Designing a minibinder against a phage tail assembly chaperone

The target was a tail assembly chaperone, or possibly one domain of it, from an unclassified member of the Caudoviricetes, the tailed phages. Its binding site was mostly helical, with hydrophobic side chains lying among acidic ones.

Target sequence: MRKIVLGKTPKNFKRQVEVTLPDGEKTKIEISFIYRTRTELAKFFSDINAEIEDSVTGKQIESMADLTSVELDADVETLMQIMDGWNLSVDFNEANVRQFCDELPEASLDIVNNYFLGSRVLRTGN

Starting minibinder, 67 residues: QKKKKKKIKKKAKELLKELKEKAKGFGSGSIVMWRIEQKLNDDDDDDDEKIIKLLEKRIKIYDEYLQ

All structures and binding outcomes here were computed, not measured. Each mutant was made from the baseline, the best design up to that point, and compared with it. Residues are the binder's unless marked as the target's.

Predicted binding by the V32Y/W34V/K57W mutant trailed the baseline badly. Originally V32 rested on target E71, W34 lay against target F45, I48, L109, V112 and F116, and K57 paired with target E62. The mutant could not be placed reliably on the target. Shrinking the tryptophan was a plausible cause, though the mutations were not tested separately.

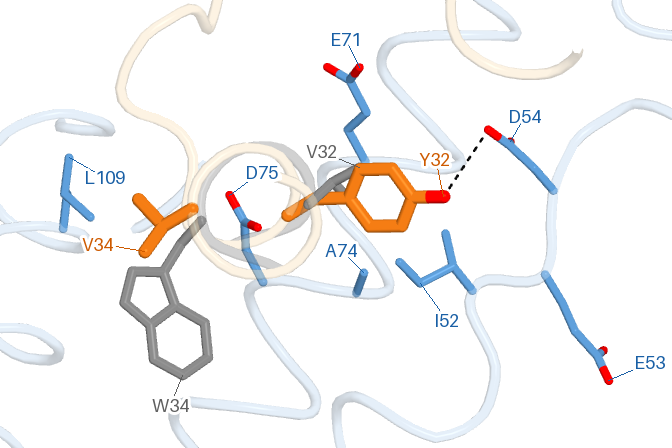
W34V and V32Y near target I52, E71, D75 and L109, with old side chains gray, new ones orange and target residues blue. The close-ups each come from a single predicted structure, whose polar contacts are dashed; only those that persist from model to model count as bonds in the text.

Introduced into the baseline, R58S produced a predicted loss in binding. The arginine, in helix 3, had lain against target L67, which serine hardly reached. The hydrogen bond from S30 to target D75 and the salt bridge from K57 to target E62 also disappeared. Arginine's long stem probably supplied useful packing.

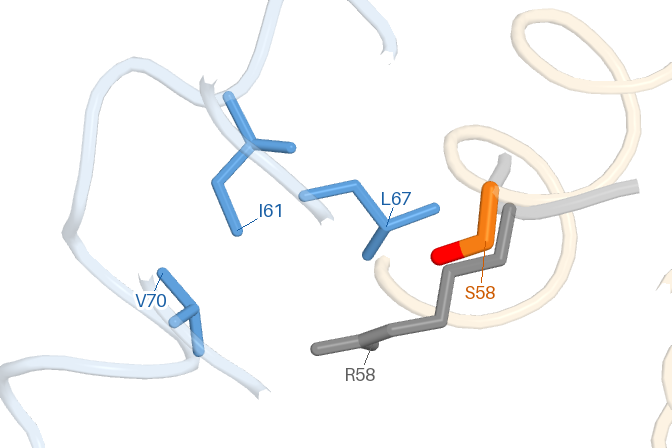
R58S with target I61, L67 and V70.

The computed verdict on V32W was essentially unchanged binding. Valine's contact with target E71 gave way to a glancing one with target D75. The same S30 and K57 links broke as with R58S, so neither appeared essential.

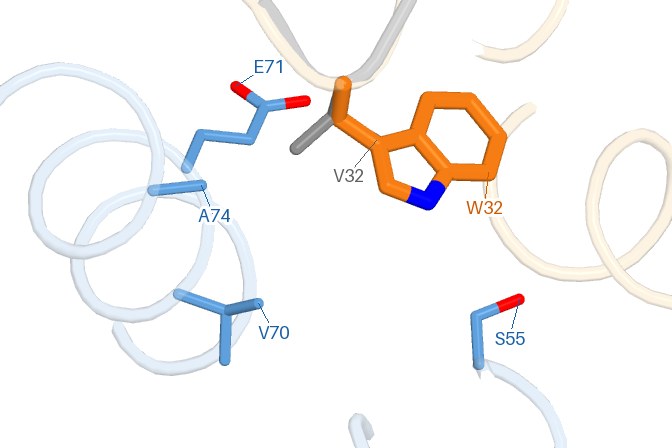
V32W with target S55, V70, E71 and A74.

The S28R/V32K/K39R/R58V mutant's predicted affinity sank below the baseline. Loop residue 28 switched its hydrogen bond from target E106 to T68, while G29 lost its backbone bond to target L109. K32 bonded to target S55, R39 only grazed the target, and V58 still touched target L67. The disturbed loop may have outweighed the new bonds.

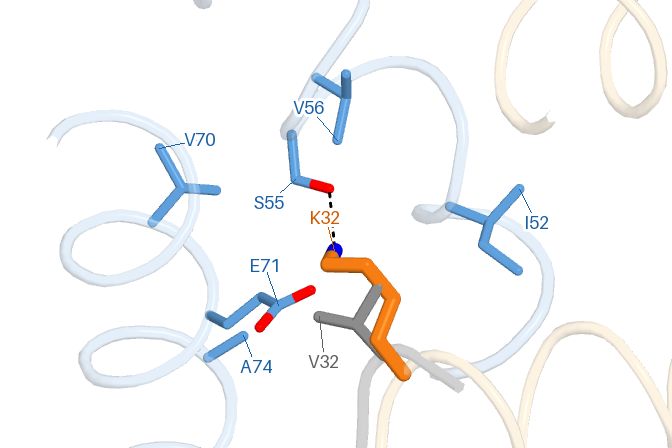
V32K with target I52, S55, V56 and E71.

Modelled binding by G25R/R35H/L54K fell short of the baseline. H35 gained packing on target I48 and I52 and hydrogen bonds to target N49 and T78, and K54 paired with target E53. However, position 25 lost its backbone bond to target E106, and W34 left target I48. New contacts alone did not make a better design.

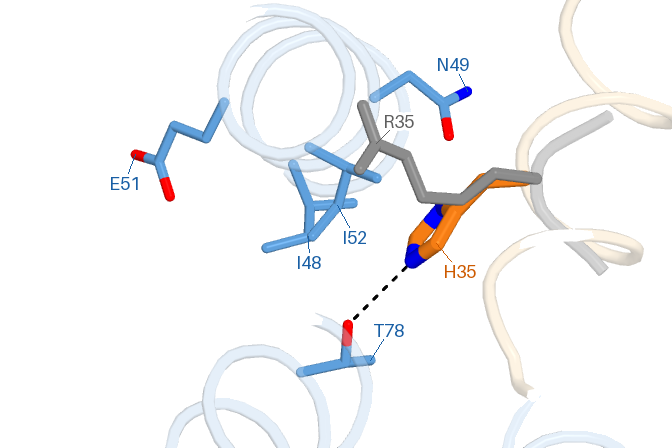
R35H with target I48, N49, I52 and T78.

G27S produced no net change in predicted binding. This loop glycine had only brushed target E71, and serine made no lasting contact. Elsewhere, G29 and S30 lost hydrogen bonds, while W34 reached target L122 and R58 paired with target E71, perhaps in compensation.

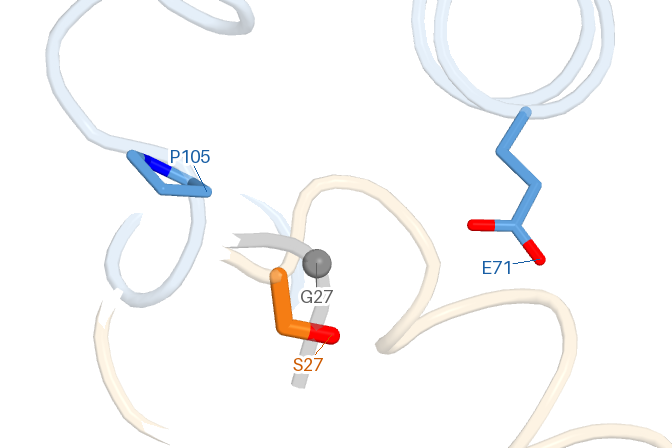
G27S with target E71 and P105.

The computed verdict on S28T/I31L/Q38E/L54Q was sharply reduced binding. T28 lost the bond to target E106. L31 kept isoleucine's packing and added target L109, E38 stayed on target F45, and Q54 reached target V56. Those modest changes did not explain so large a drop, although an extra negative charge may have suited this acidic site poorly.

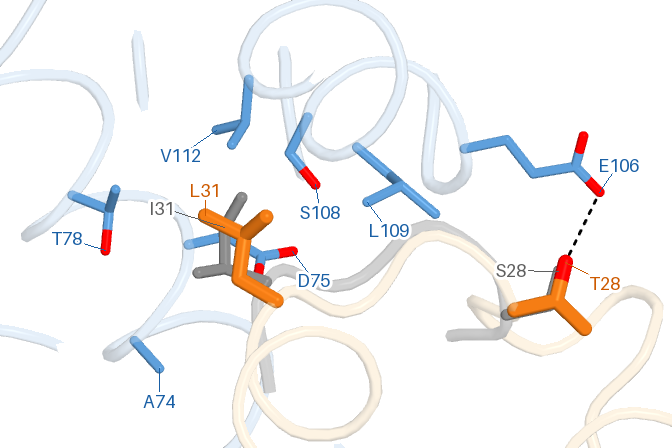
I31L and S28T with target D75, T78, E106 and L109.

The R35K mutant's predicted affinity rose above the baseline, and it became the new baseline. In helix 2, arginine had only skimmed target I48, N49, E51 and I52. Lysine packed against both isoleucines and hydrogen-bonded to the backbone of target I48. Its slimmer tip presumably fitted better while keeping the positive charge. The gain came despite S30 losing its bond to target D75.

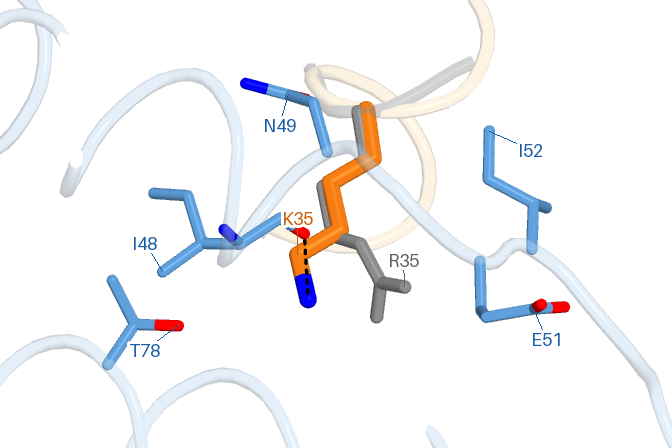
R35K with target I48, N49, E51 and I52.

Predicted binding by K39Y/K50P/R58I/Y65F trailed this baseline. Y39, I58 and F65 kept their predecessors' packing on target I52, L67 and M64, respectively. Salt bridges from K50 to target E53 and from R58 to target D54 were lost, and proline may also have strained helix 3.

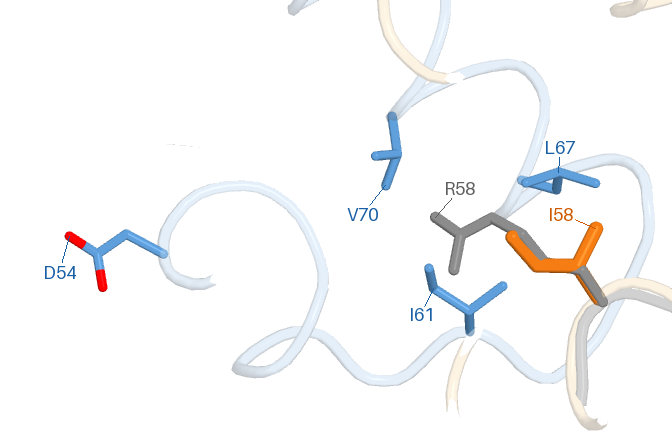
R58I with target D54, I61 and L67.

Introduced into the baseline, S28R/W34F/R58Y produced a large predicted loss. R28 paired with target E71, and Y58 traded the salt bridge with target D54 for packing on target I61. F34 kept much of tryptophan's hydrophobic patch but no longer reached target I48 or N49. The smaller ring may have been costly, though its effect was not isolated.

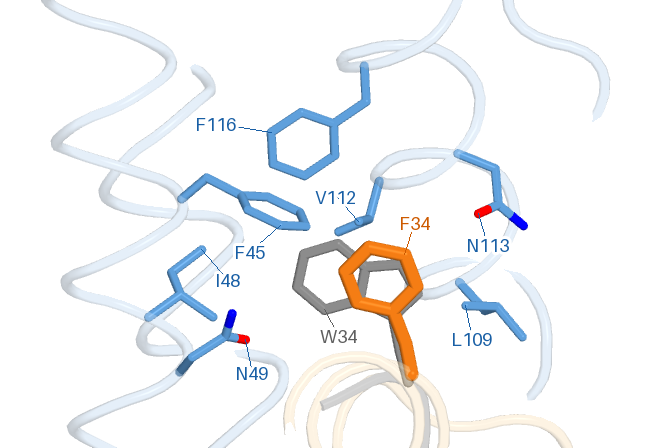
W34F with target F45, I48, N49, L109 and F116.

The computed verdict on M33Y/D44N/K57N/I61V was improved binding, and all four mutations were carried forward. Where methionine had made no lasting contact, Y33 packed on and hydrogen-bonded to target E71. N57 exchanged the salt bridge with target E62 for hydrogen bonds to target Q60 and the backbone of target I61. V61 added target L67 to its contacts, and S30 bonded to target D75 and the backbone of target E71. N44 removed a negative charge but stayed clear of the target. No one mutation could claim the gain.

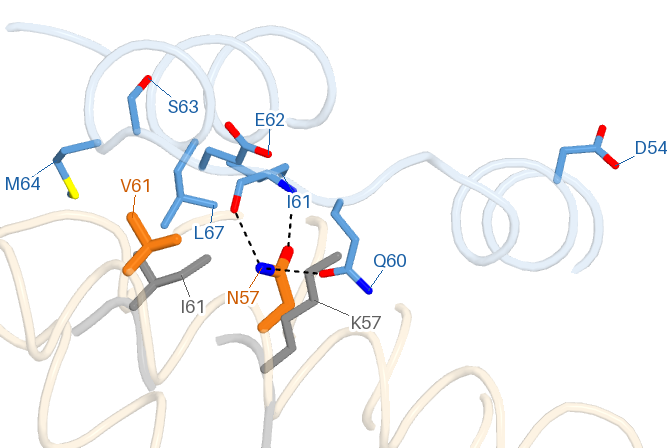
I61V and K57N with target Q60, I61, E62, M64 and L67.

The S28R/K39Y/V61I mutant's predicted affinity dropped below the new baseline. R28 turned to target T68 and E71, Y39 gave up lysine's salt bridge with target E53, and isoleucine at 61 lost touch with target L67. G29 again let go of target L109.

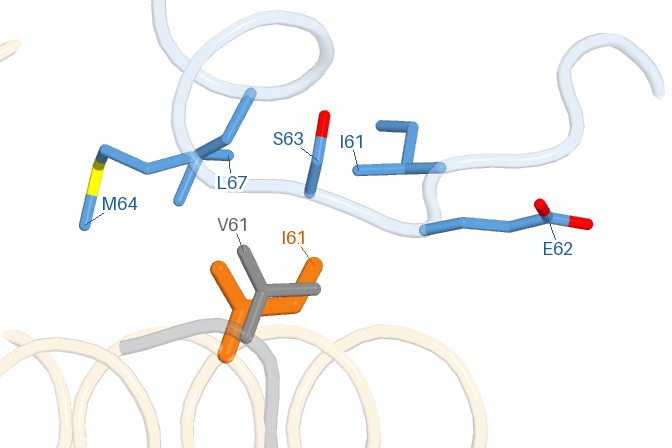
V61I with target I61, S63, M64 and L67.

Modelled binding by S28R alone also trailed the baseline. Serine had sat lightly against target E106 and L109, whereas arginine bonded to target T68, paired with target E71 and packed on target P105. G29 moved its backbone bond from target L109 to P105, and S30 and Y33 lost contacts with target E71. The long side chain apparently pulled the loop out of place, which may have contributed to the earlier losses involving S28R.

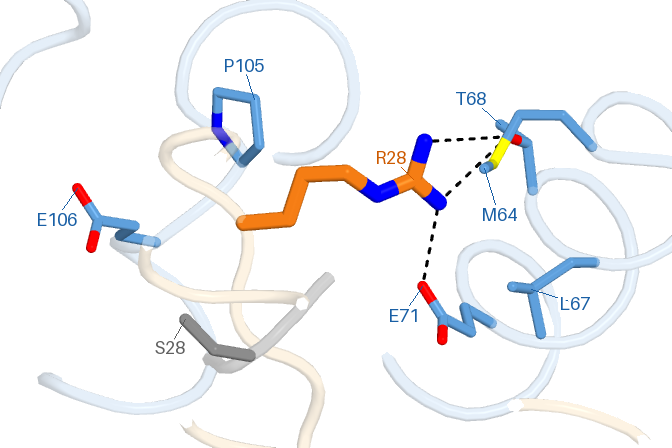
S28R, with the old binder laid onto the new pose, near target T68, E71, P105 and E106.

R58Q produced a large loss in predicted binding. Glutamine still packed on target L67, but N57 let go of target Q60 and S30 lost its bond to the backbone of target E71. Removing a positive charge near an acidic surface may have mattered, but the contacts did not account for the size of the loss.

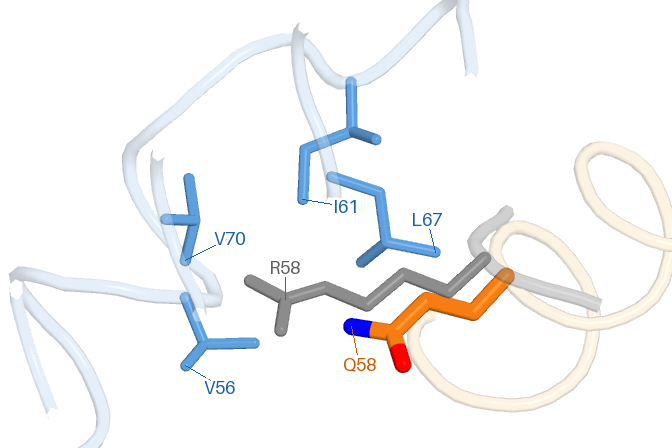
R58Q with target V56, I61, L67 and V70.

The computed verdict on F26R/S28G/K35R/Q38M was roughly unchanged binding. R26 only brushed the target, G28 made no lasting contact, and M38 took glutamine's place on target F45. R35 bonded to the backbone of target I48 but gave up lysine's packing and its links to target E51 and T78. Since lysine had earlier outperformed arginine, the other mutations may have offset the reversal.

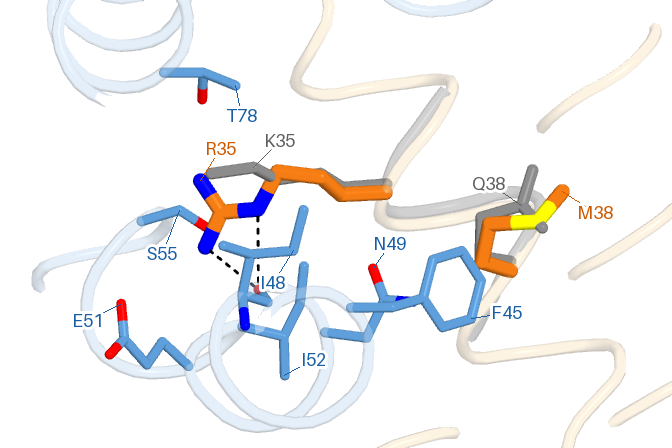
K35R and Q38M with target F45, I48, E51, I52 and T78.

The K35E/N41D/L54Y mutant's predicted affinity sank far below the baseline. E35 lost the salt bridge with target E51 and the bond to target T78, shifting toward target N49 and E53. D41 made no lasting contact, and Y54 extended leucine's packing from target V56 to T57. Reversing the charge beside a target glutamate was the likeliest cause, though not an isolated one.

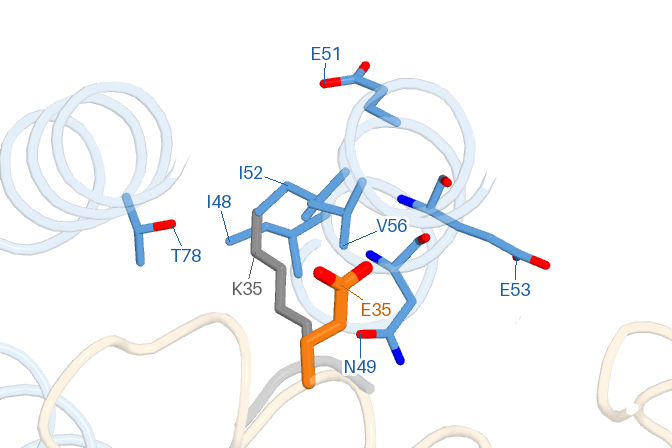
K35E with target I48, E51, I52, E53 and T78.

Predicted binding by I31A/K39Y/R58Y far surpassed the baseline, and all three mutations were kept. A31 held its backbone bond to target D75 and its packing on target T78 but shed isoleucine's other contacts. Y39 replaced the salt bridge to target E53 with packing across target N49, I52 and E53, and Y58 covered target I61 as well as L67. V32 gained target E71 and A74, and W34 reached target F44, suggesting that alanine let helix 2 settle closer. Both tyrosines had appeared in losing mutants, so any benefit from them probably depended on the surrounding sequence.

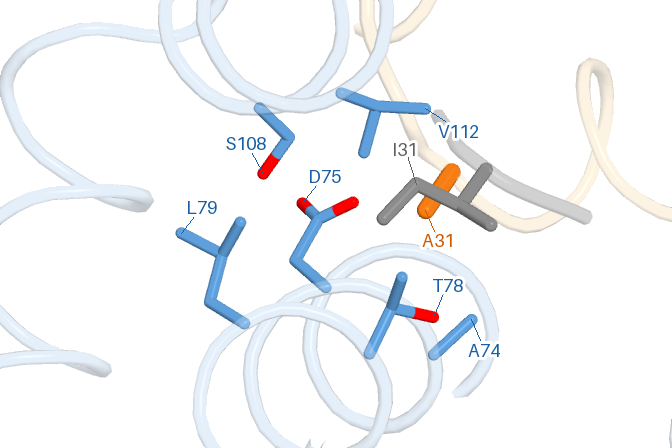
I31A with target D75, T78, L79, S108 and V112.

That mutant was the best design overall, with a confidently modelled interface and predicted binding far above the start. It carried I31A/M33Y/R35K/K39Y/D44N/K57N/R58Y/I61V.

Final sequence: QKKKKKKIKKKAKELLKELKEKAKGFGSGSAVYWKIEQYLNDDNDDDDEKIIKLLENYIKVYDEYLQ

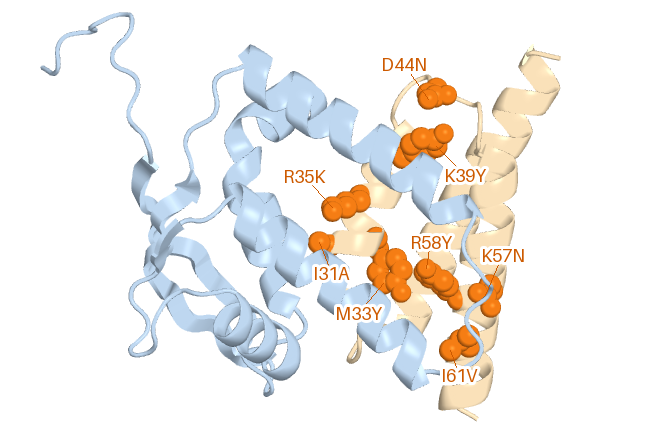
The final complex, with the target pale blue, the binder pale orange and side chains that differ from the start as orange spheres.

For this target, the predictions favored tryptophan at 34 against the hydrophobic patch around target F45, L109 and F116, and lysine at 35 to lie along target I48 and I52 and pair with target E51. They favored a compact loop at 28 to 30, bonded to target E106, L109 and D75. In combination, they favored alanine at 31, tyrosines at 33 and 39, asparagine at 57 against the target's Q60 and I61, and Y58, V61, Y62 and Y65 covering target I61, M64 and L67.

The clearest substitutions to avoid were arginine at 28 and serine or glutamine at 58. Smaller side chains at 34, added acidic residues in helix 2 and proline in helix 3 also looked unfavorable, though each was seen only alongside other mutations.